Designing a minibinder against pyridoxal phosphate homeostasis protein

The binder covers a mostly helical surface on the pyridoxal phosphate homeostasis protein from Desulfovibrionales, where glutamates, lysines and glutamines mix with tyrosines and a small nonpolar patch. All structures and effects on binding described here are calculated, not measured.

Target sequence: MSRAEQLKENYEQVLEELKEACVQARRNPEEVKLVAVSKKHSSKDIEFLAQLGQKDFGENYVQEVLAKQEELKNLSLNWHFIGALQTNKAKYVAGKFSLIHSVDRVKLARELDKQAKKKGVIQEILIQVNLGKEEQKAGVEEEGLFSLVEEVLKLKQLKLKGLMTLPPCWCGEKVRPLFARLRELKEAIEKRFALSLPHLSMGMTQDFKEAISEGATLVRIGTRIFGPRI

Starting binder, 77 residues: SSREKLAEMAKLVKKYLAPKSPRLARYFERIRRYFLKNGPEGMKAAILRLLFAIHMKFPDDPELEELVNRIMEILYA

Co-folded model of the target and the binder:
């Protein structure tokens, strides 16, 4: 089976499973968007999926995604930055993405705002929340979340669109309560600050069905689409 | 100019990368020779790919992290 045939088969299977998960959760399938996680996969794979209609791609590494954006500059894609972002690399990222999921501290938010201002753009973001405590180093702790939101809302060149979480590897069967907690935190922020936050970025290859049942709007799927790295 | 950027990068690669990875330093030299001969189209992507390879091979090396940062600054100057 060719690479293209394998990618098409995997992609269509994932789309069908997403649709089925939405139906099971009594949600409109249009409420959930697939972010194809393309880190360490070729620009040719991305181009092929784009020909099949996929527009949203998630990337973790600044140098890799910038190279891909150059290589694929003739395509109209929605790039998502989903990896940890060093503050000193914010200048290369600001304005280059439809959505940055991984904002987790004031220093990063301020630098993104500064750089977005220099480029004359509004950068949409999600705040990444650490619900896994000691096992996760990325994401703001729950105790600091509302303070971080308050600081982000002062930044004129950023637009807060929701929250993201990455469950710890040990979570196992406890993943659903973690997703429910992220939804509850989003709802509390909406109420506290009188906001509408459309996005919950949660759920990956192993647990996107649970995430959808708990209100996910962006699911991040890589291996089920691209296969294992060789 | 692209020629000046590559010359600045070459100095940094020789000083900091070559002692730790002659293979990646040779890869940079192939990039440099190609784009000096053929013009700058695609140079940014090629350098970004090299920087990614350095990061993945040496993720916890502060000196090479600084090298990557300096080359990024030259590239986007």
């Amino acid at each position: 089976m060719s690479r293209a045939e394998q990618l098409k088969e995997n992609y269509e299977q994932v789309l069908e499973e997403l649709k089925e998960a939405c139906v099971q959760a009594r949600r409109n399938p249009e409420e959930v968007k697939l972010v194809a996680v393309s880190k360490k996969h070729s620009s040719k794979d991305i181009e092929f999926l784009a020909q099949l209609g996929q527009k949203d791609f998630g990337e973790n590494y600044v140098q890799e995604v910038l190279a891909k954006q150059e290589e694929l500059k003739n395509l109209s894609l929605n790039w998502h930055f989903i990896g940890a972002l060093q503050t000193n690399k914010a200048k290369y990222v600001a304005g280059k993405f439809s959505l940055i999921h991984s904002v987790d501290r004031v220093k990063l938010a301020r630098e993104l705002d500064k750089q977005a201002k220099k480029k004359g753009v509004i950068q949409e973001i999600l705040i990444q929340v650490n619900l896994g405590k000691e096992e996760q180093k990325a994401g703001v702790e729950e105790e600091g979340l509302f303070s971080l939101v308050e600081e982000v809302l002062k930044l004129k060149q950023l637009k807060l669109k929701g929250l993201m979480t990455l469950p710890p590897c040990w979570c196992g069967e406890k993943v659903r309560p973690l997703f429910a907690r992220l939804r509850e935190l989003k709802e509390a922020i909406e109420k506290r600050f009188a906001l509408s936050l459309p996005h919950l970025s949660m759920g990956m290859t192993q647990d996107f069905k649970e995430a959808i049942s708990e209100g996910a709007t962006l699911v991040r799927i890589g291996t089920r689409i691209f296969g294992p790295r060789i | 100019s692209s020629r000046e950027k590559l010359a600045e990068m070459a100095k940094l690669v020789k000083k900091y990368l070559a002692p730790k990875s002659p293979r990646l330093a040779r890869y940079f030299e192939r990039i440099r020779r190609y784009f000096l001969k053929n013009g700058p189209e695609g140079m940014k992507a090629a350098i970004l790919r090299l920087l990614f390879a350095i990061h993945m091979k040496f993720p916890d090396d502060p000196e090479l992290e600084e090298l990557v940062n300096r080359i990024m600054e030259i590239l986007y100057a």

The starting design meets the target mainly through its third and fourth helices. Each variant is compared with the reference, the best design so far, which at first is this starting sequence.

1. What does M72V do in binder helix 4? Prediction: The modelled interface deteriorates sharply. Binder Met72 rests against target Tyr92, whereas the valine variant cannot be placed reliably on the target. A short, branched side chain probably lacks the reach of methionine.

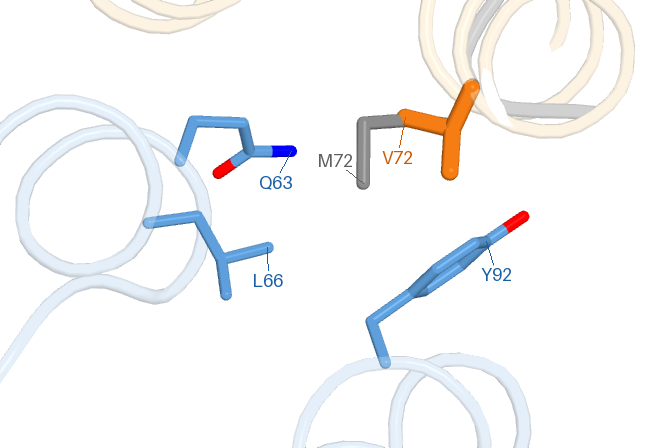
M72V overlaid on the reference pose, with the old side chain gray, the new one orange, and target Gln63, Leu66 and Tyr92 blue. Each close-up shows one of several predicted models, with close polar atoms joined by dashes; a bond that most other predictions lack is treated as absent in the text.

2. How does L51Y fare in helix 3? Prediction: It is strongly disfavored by the calculation. Binder Leu51 lies against target Gln63, and with tyrosine the binding arrangement becomes uncertain. The larger, rigid ring may not fit the space that leucine fills.

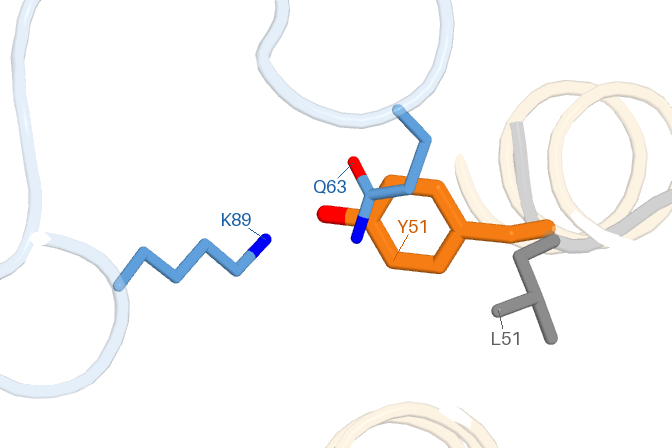
L51Y overlaid on the reference pose, beside target Gln63 and Lys89.

3. What follows when F52A removes a ring from helix 3? Prediction: The variant is predicted to bind worse. Binder Phe52 contacts target Tyr61 and Glu64; alanine touches Gln63 and Glu64 but misses Tyr61. Target Gln63 also trades its contact with binder Leu48 for one with Val68. Lost aromatic packing is a plausible cause.

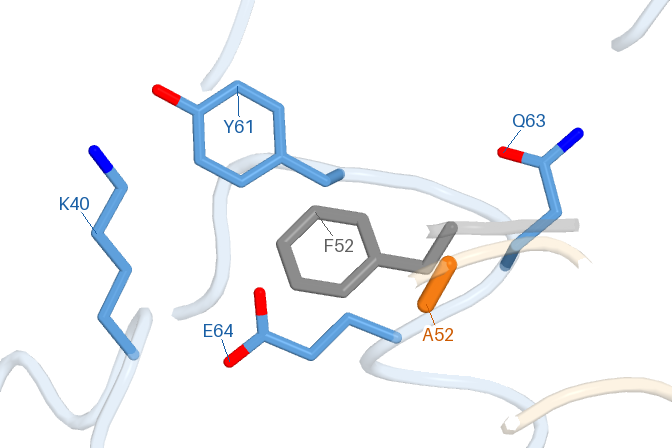
F52A with target Lys40, Tyr61, Gln63 and Glu64.

4. What if R49Q takes a positive charge off helix 3? Prediction: The calculation disfavors it heavily. Binder Arg49 lies over target Ala67 and forms a salt bridge with Glu71, while the glutamine variant yields no dependable complex. The shorter, neutral amide cannot supply that charge pairing, which may account for the loss.

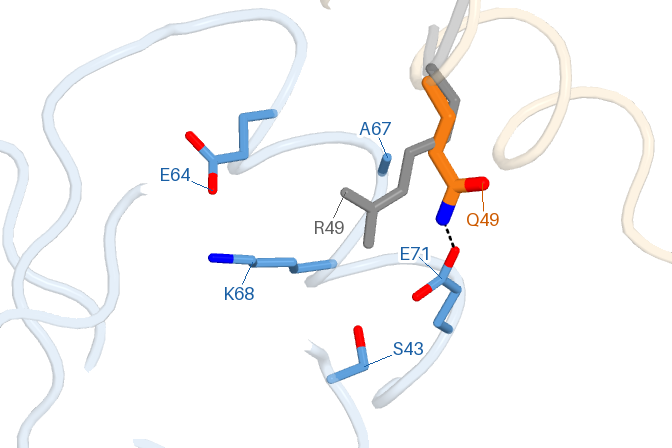
R49Q with target Ser43, Glu64, Ala67, Lys68 and Glu71.

5. How does helix 4 respond to V68K? Prediction: The variant is predicted to bind much worse. Binder Val68 only grazes target Gln63, and lysine finds no lasting partner. So small a change in contacts leaves the size of the effect unexplained.

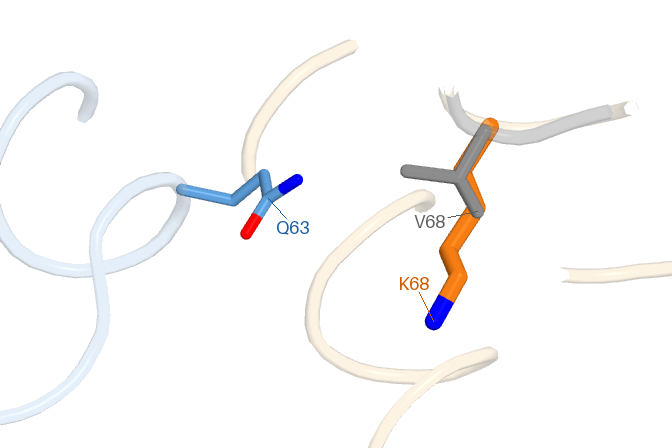
V68K beside target Gln63.

6. What happens when E73Q turns an acid in helix 4 into an amide? Prediction: The modelled interface deteriorates greatly. Binder Glu73 forms a salt bridge with target Lys91, and with glutamine the binder's placement is unreliable. Since the side chains are similar in size, charge is the likely difference.

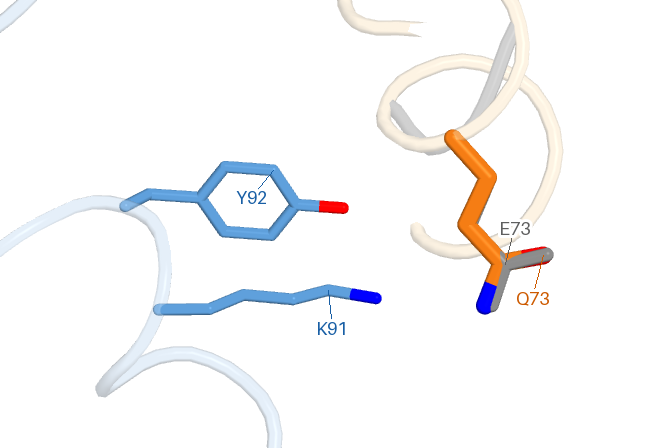
E73Q overlaid on the reference pose, near target Lys91 and Tyr92.

7. What does H55Q change in helix 3? Prediction: The modelled interface improves. Binder His55 has no consistent target contact, but glutamine both hydrogen-bonds to target Gln63 and rests against it. A flexible amide, able to donate and accept hydrogen bonds, seems well matched to the target's own amide. This variant becomes the reference.

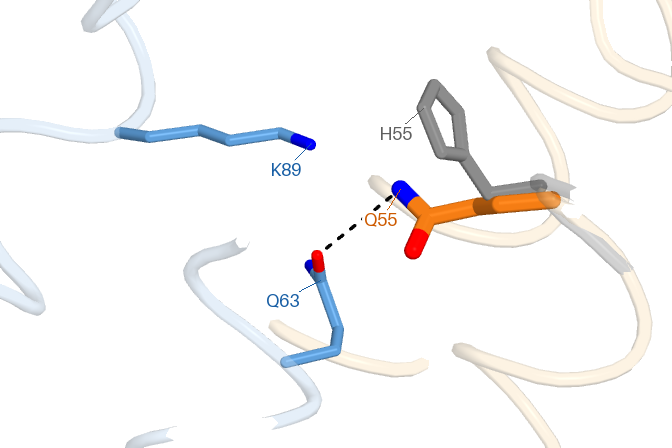
H55Q with target Gln63 and Lys89.

8. With binder Gln55 in place, how does E73F fare? Prediction: It is strongly disfavored by the calculation. Phenylalanine cannot reproduce the salt bridge from binder Glu73 to target Lys91, and no trustworthy bound arrangement emerges. Together with E73Q, this suggests that neither polarity nor bulk substitutes for the negative charge.

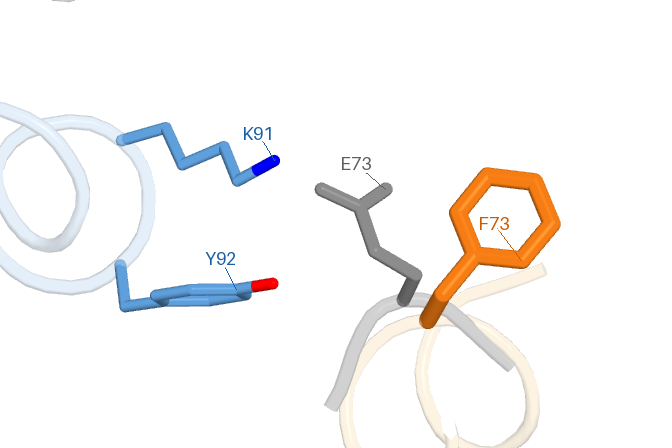
E73F with target Lys91 and Tyr92.

9. What comes of the nonpolar mutation R49L? Prediction: The variant is predicted to bind worse. In this reference, binder Arg49 hydrogen-bonds to target Ser43 as well as covering Ala67 and pairing with Glu71. Leucine keeps only the Ala67 contact, apparently standing in for arginine's hydrocarbon stem but not its charged tip.

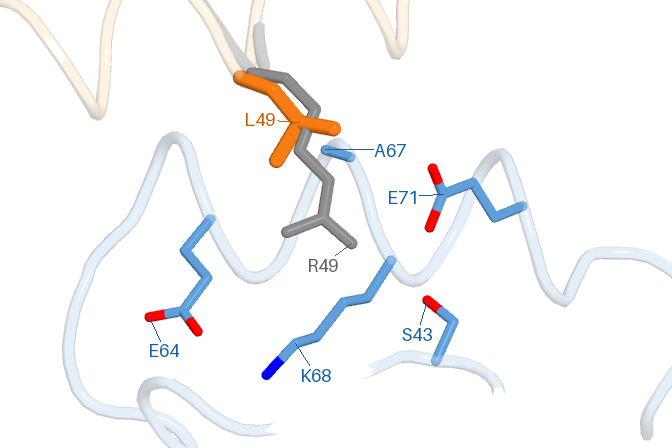
R49L with target Ser43, Glu64, Ala67, Lys68 and Glu71.

10. What if E41K reverses a charge in a binder loop? Prediction: The calculation strongly favors it. Binder Glu41 forms a salt bridge with target Lys73, whereas the new lysine makes no persistent target contact. These contacts do not explain the gain, though longer-range electrostatics or an effect on the loop itself might. The reference now carries E41K+H55Q.

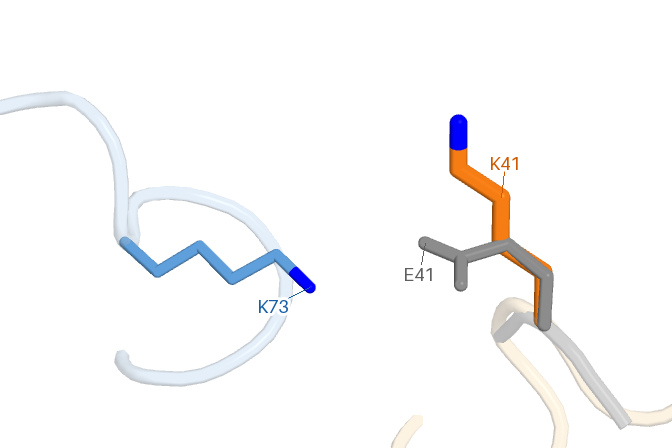
E41K beside target Lys73.

11. How does an aromatic side chain do in R49Y? Prediction: The modelled interface deteriorates markedly. Binder Tyr49 lies against target Ala67 and Glu71 and hydrogen-bonds to the latter, but arginine's salt bridge and its bond to target Ser43 are gone. A neutral hydrogen bond appears to be a poor replacement for the charge pair.

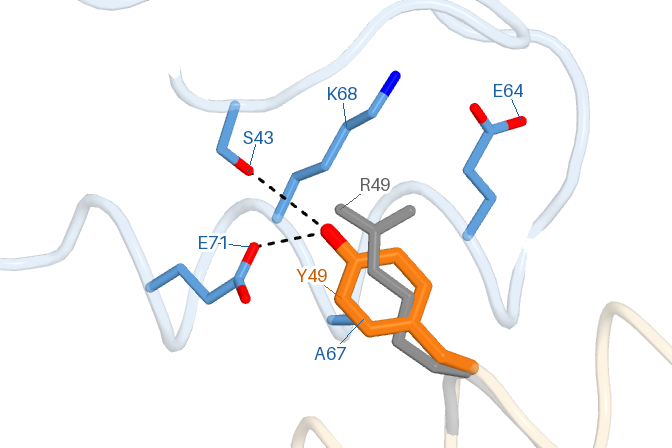
R49Y with target Ser43, Glu64, Ala67, Lys68 and Glu71.

12. What is the effect of a small amide in F52N? Prediction: It is disfavored by the calculation. Binder Phe52 now spans target Lys40, Tyr61 and Glu64, of which asparagine retains only Glu64. The hydrogen bond from binder Gln55 to target Gln63 also disappears, so the ring may help position its neighbors.

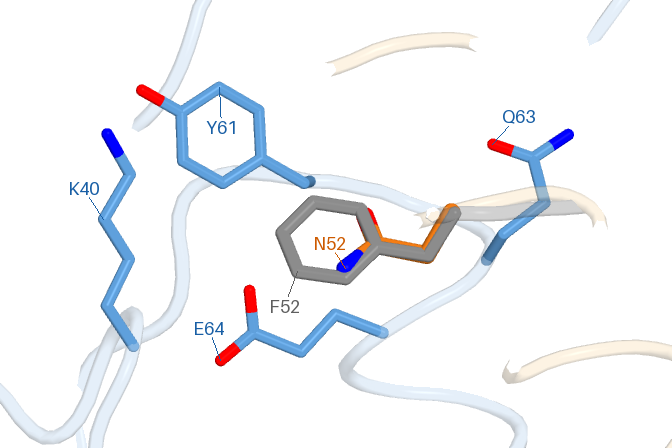
F52N with target Lys40, Tyr61, Gln63 and Glu64.

13. And what about a flexible, nonpolar side chain there, in F52M? Prediction: This variant is predicted to bind far worse. Methionine keeps target Glu64 but loses Lys40 and Tyr61. Binder Gln55 loses its hydrogen bond to target Gln63, and binder Met56 parts from target Tyr61. Every replacement tried for Phe52 gives up Tyr61, suggesting that the ring's shape matters beyond hydrophobicity.

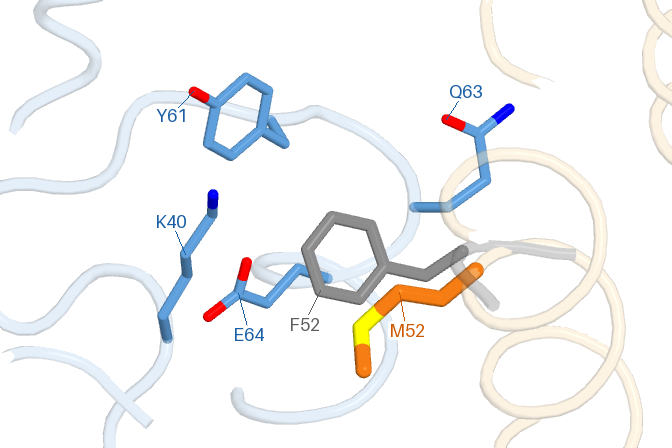
F52M with target Lys40, Tyr61, Gln63 and Glu64.

14. Where does Q55V leave the design? Prediction: The modelled interface deteriorates substantially. Binder Gln55 nestles against target Gln63 and hydrogen-bonds to it, while valine merely brushes it. Contacts from binder Phe52 to target Lys40 and from binder Met72 to target Gln63 also vanish. Valine probably lacks both the length and the polar tip for this site.

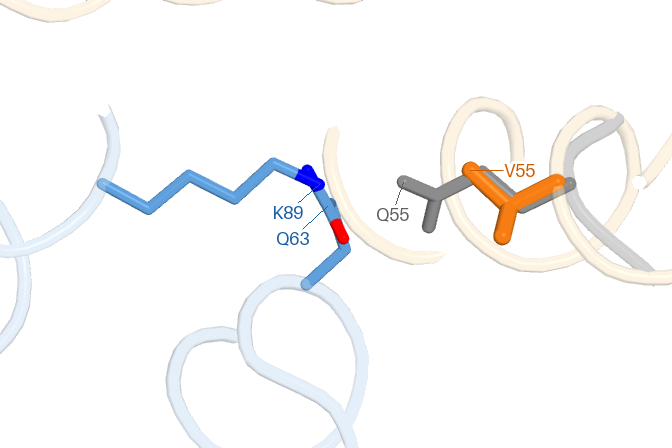
Q55V with target Gln63 and Lys89.

15. What does Y76I do near the end of helix 4? Prediction: The calculation disfavors it by a wide margin. Isoleucine, like binder Tyr76, contacts target Tyr92, and binder Glu73 gains a hydrogen bond to that residue. However, binder Glu65 loses its hydrogen bond to target Gln86, and binder Lys44 approaches the like charge of target Lys96. The ring may help set how the whole binder sits.

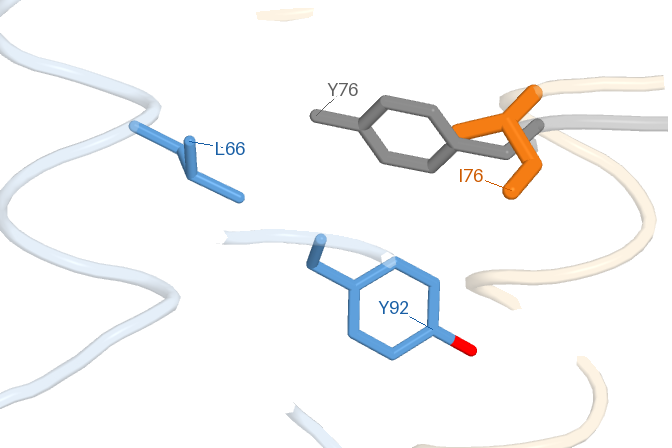
Y76I with target Leu66 and Tyr92.

16. How does M72K, similar in length but charged, compare? Prediction: It is predicted to bind much worse. Binder Met72 touches target Gln63 and Tyr92 in this reference, whereas the lysine variant has no well-defined binding position. Taken with M72V, this suggests a need for both reach and nonpolar character.

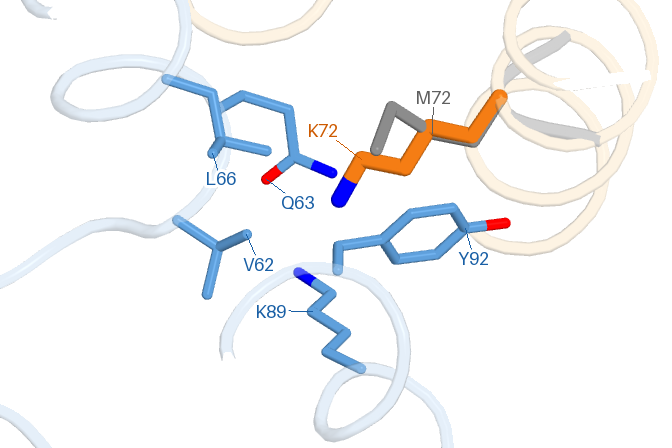
M72K overlaid on the reference pose, with target Val62, Gln63, Leu66, Lys89 and Tyr92.

17. What happens when L48V shortens a side chain in helix 3? Prediction: The modelled interface deteriorates severely. Binder Leu48 sits against target Gln63, Leu66 and Ala67, and with valine the complex cannot be modelled with confidence. Valine may fall short of this patch, and it is also less suited to helices.

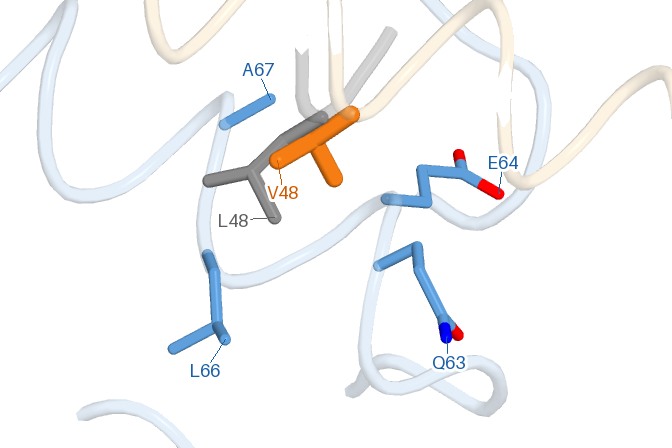
L48V with target Gln63, Glu64, Leu66 and Ala67.

The best design overall is E41K+H55Q. It is predicted to bind far better than the start, and its interface is modelled with confidence.

Final sequence: SSREKLAEMAKLVKKYLAPKSPRLARYFERIRRYFLKNGPKGMKAAILRLLFAIQMKFPDDPELEELVNRIMEILYA

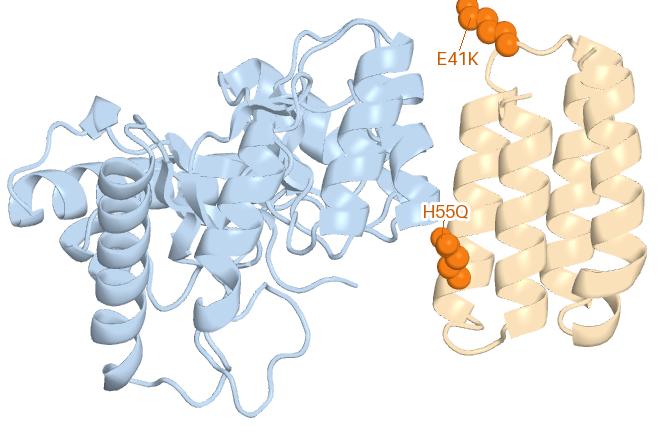
The whole final complex, with the target pale blue, the binder pale orange and the side chains of E41K+H55Q as orange spheres.

What, then, does this target want from a binder? On binder helix 3, the predictions favor Leu48 over target Leu66 and Ala67, Leu51 against target Gln63, and the aromatic ring of Phe52 across target Lys40, Tyr61 and Glu64. Beside this packing they favor long polar side chains: Arg49 for target Glu71 and Ser43, and Gln55 for target Gln63.

On binder helix 4, they favor the long, nonpolar Met72 and aromatic Tyr76 against target Tyr92. They also prefer an acid at binder position 73, although its salt bridge to target Lys91 is not among the final contacts. At binder loop position 41, lysine is preferred to glutamate without a clear structural reason. Binder Lys44, Ala45, Met56 and Glu65 also meet the target, but their preferences are untested.

The predictions argue against shortening binder Leu48 or Met72, putting tyrosine at 51, removing the rings at 52 and 76, neutralizing 49 or 73, and placing valine at 55 or lysine at 68 or 72.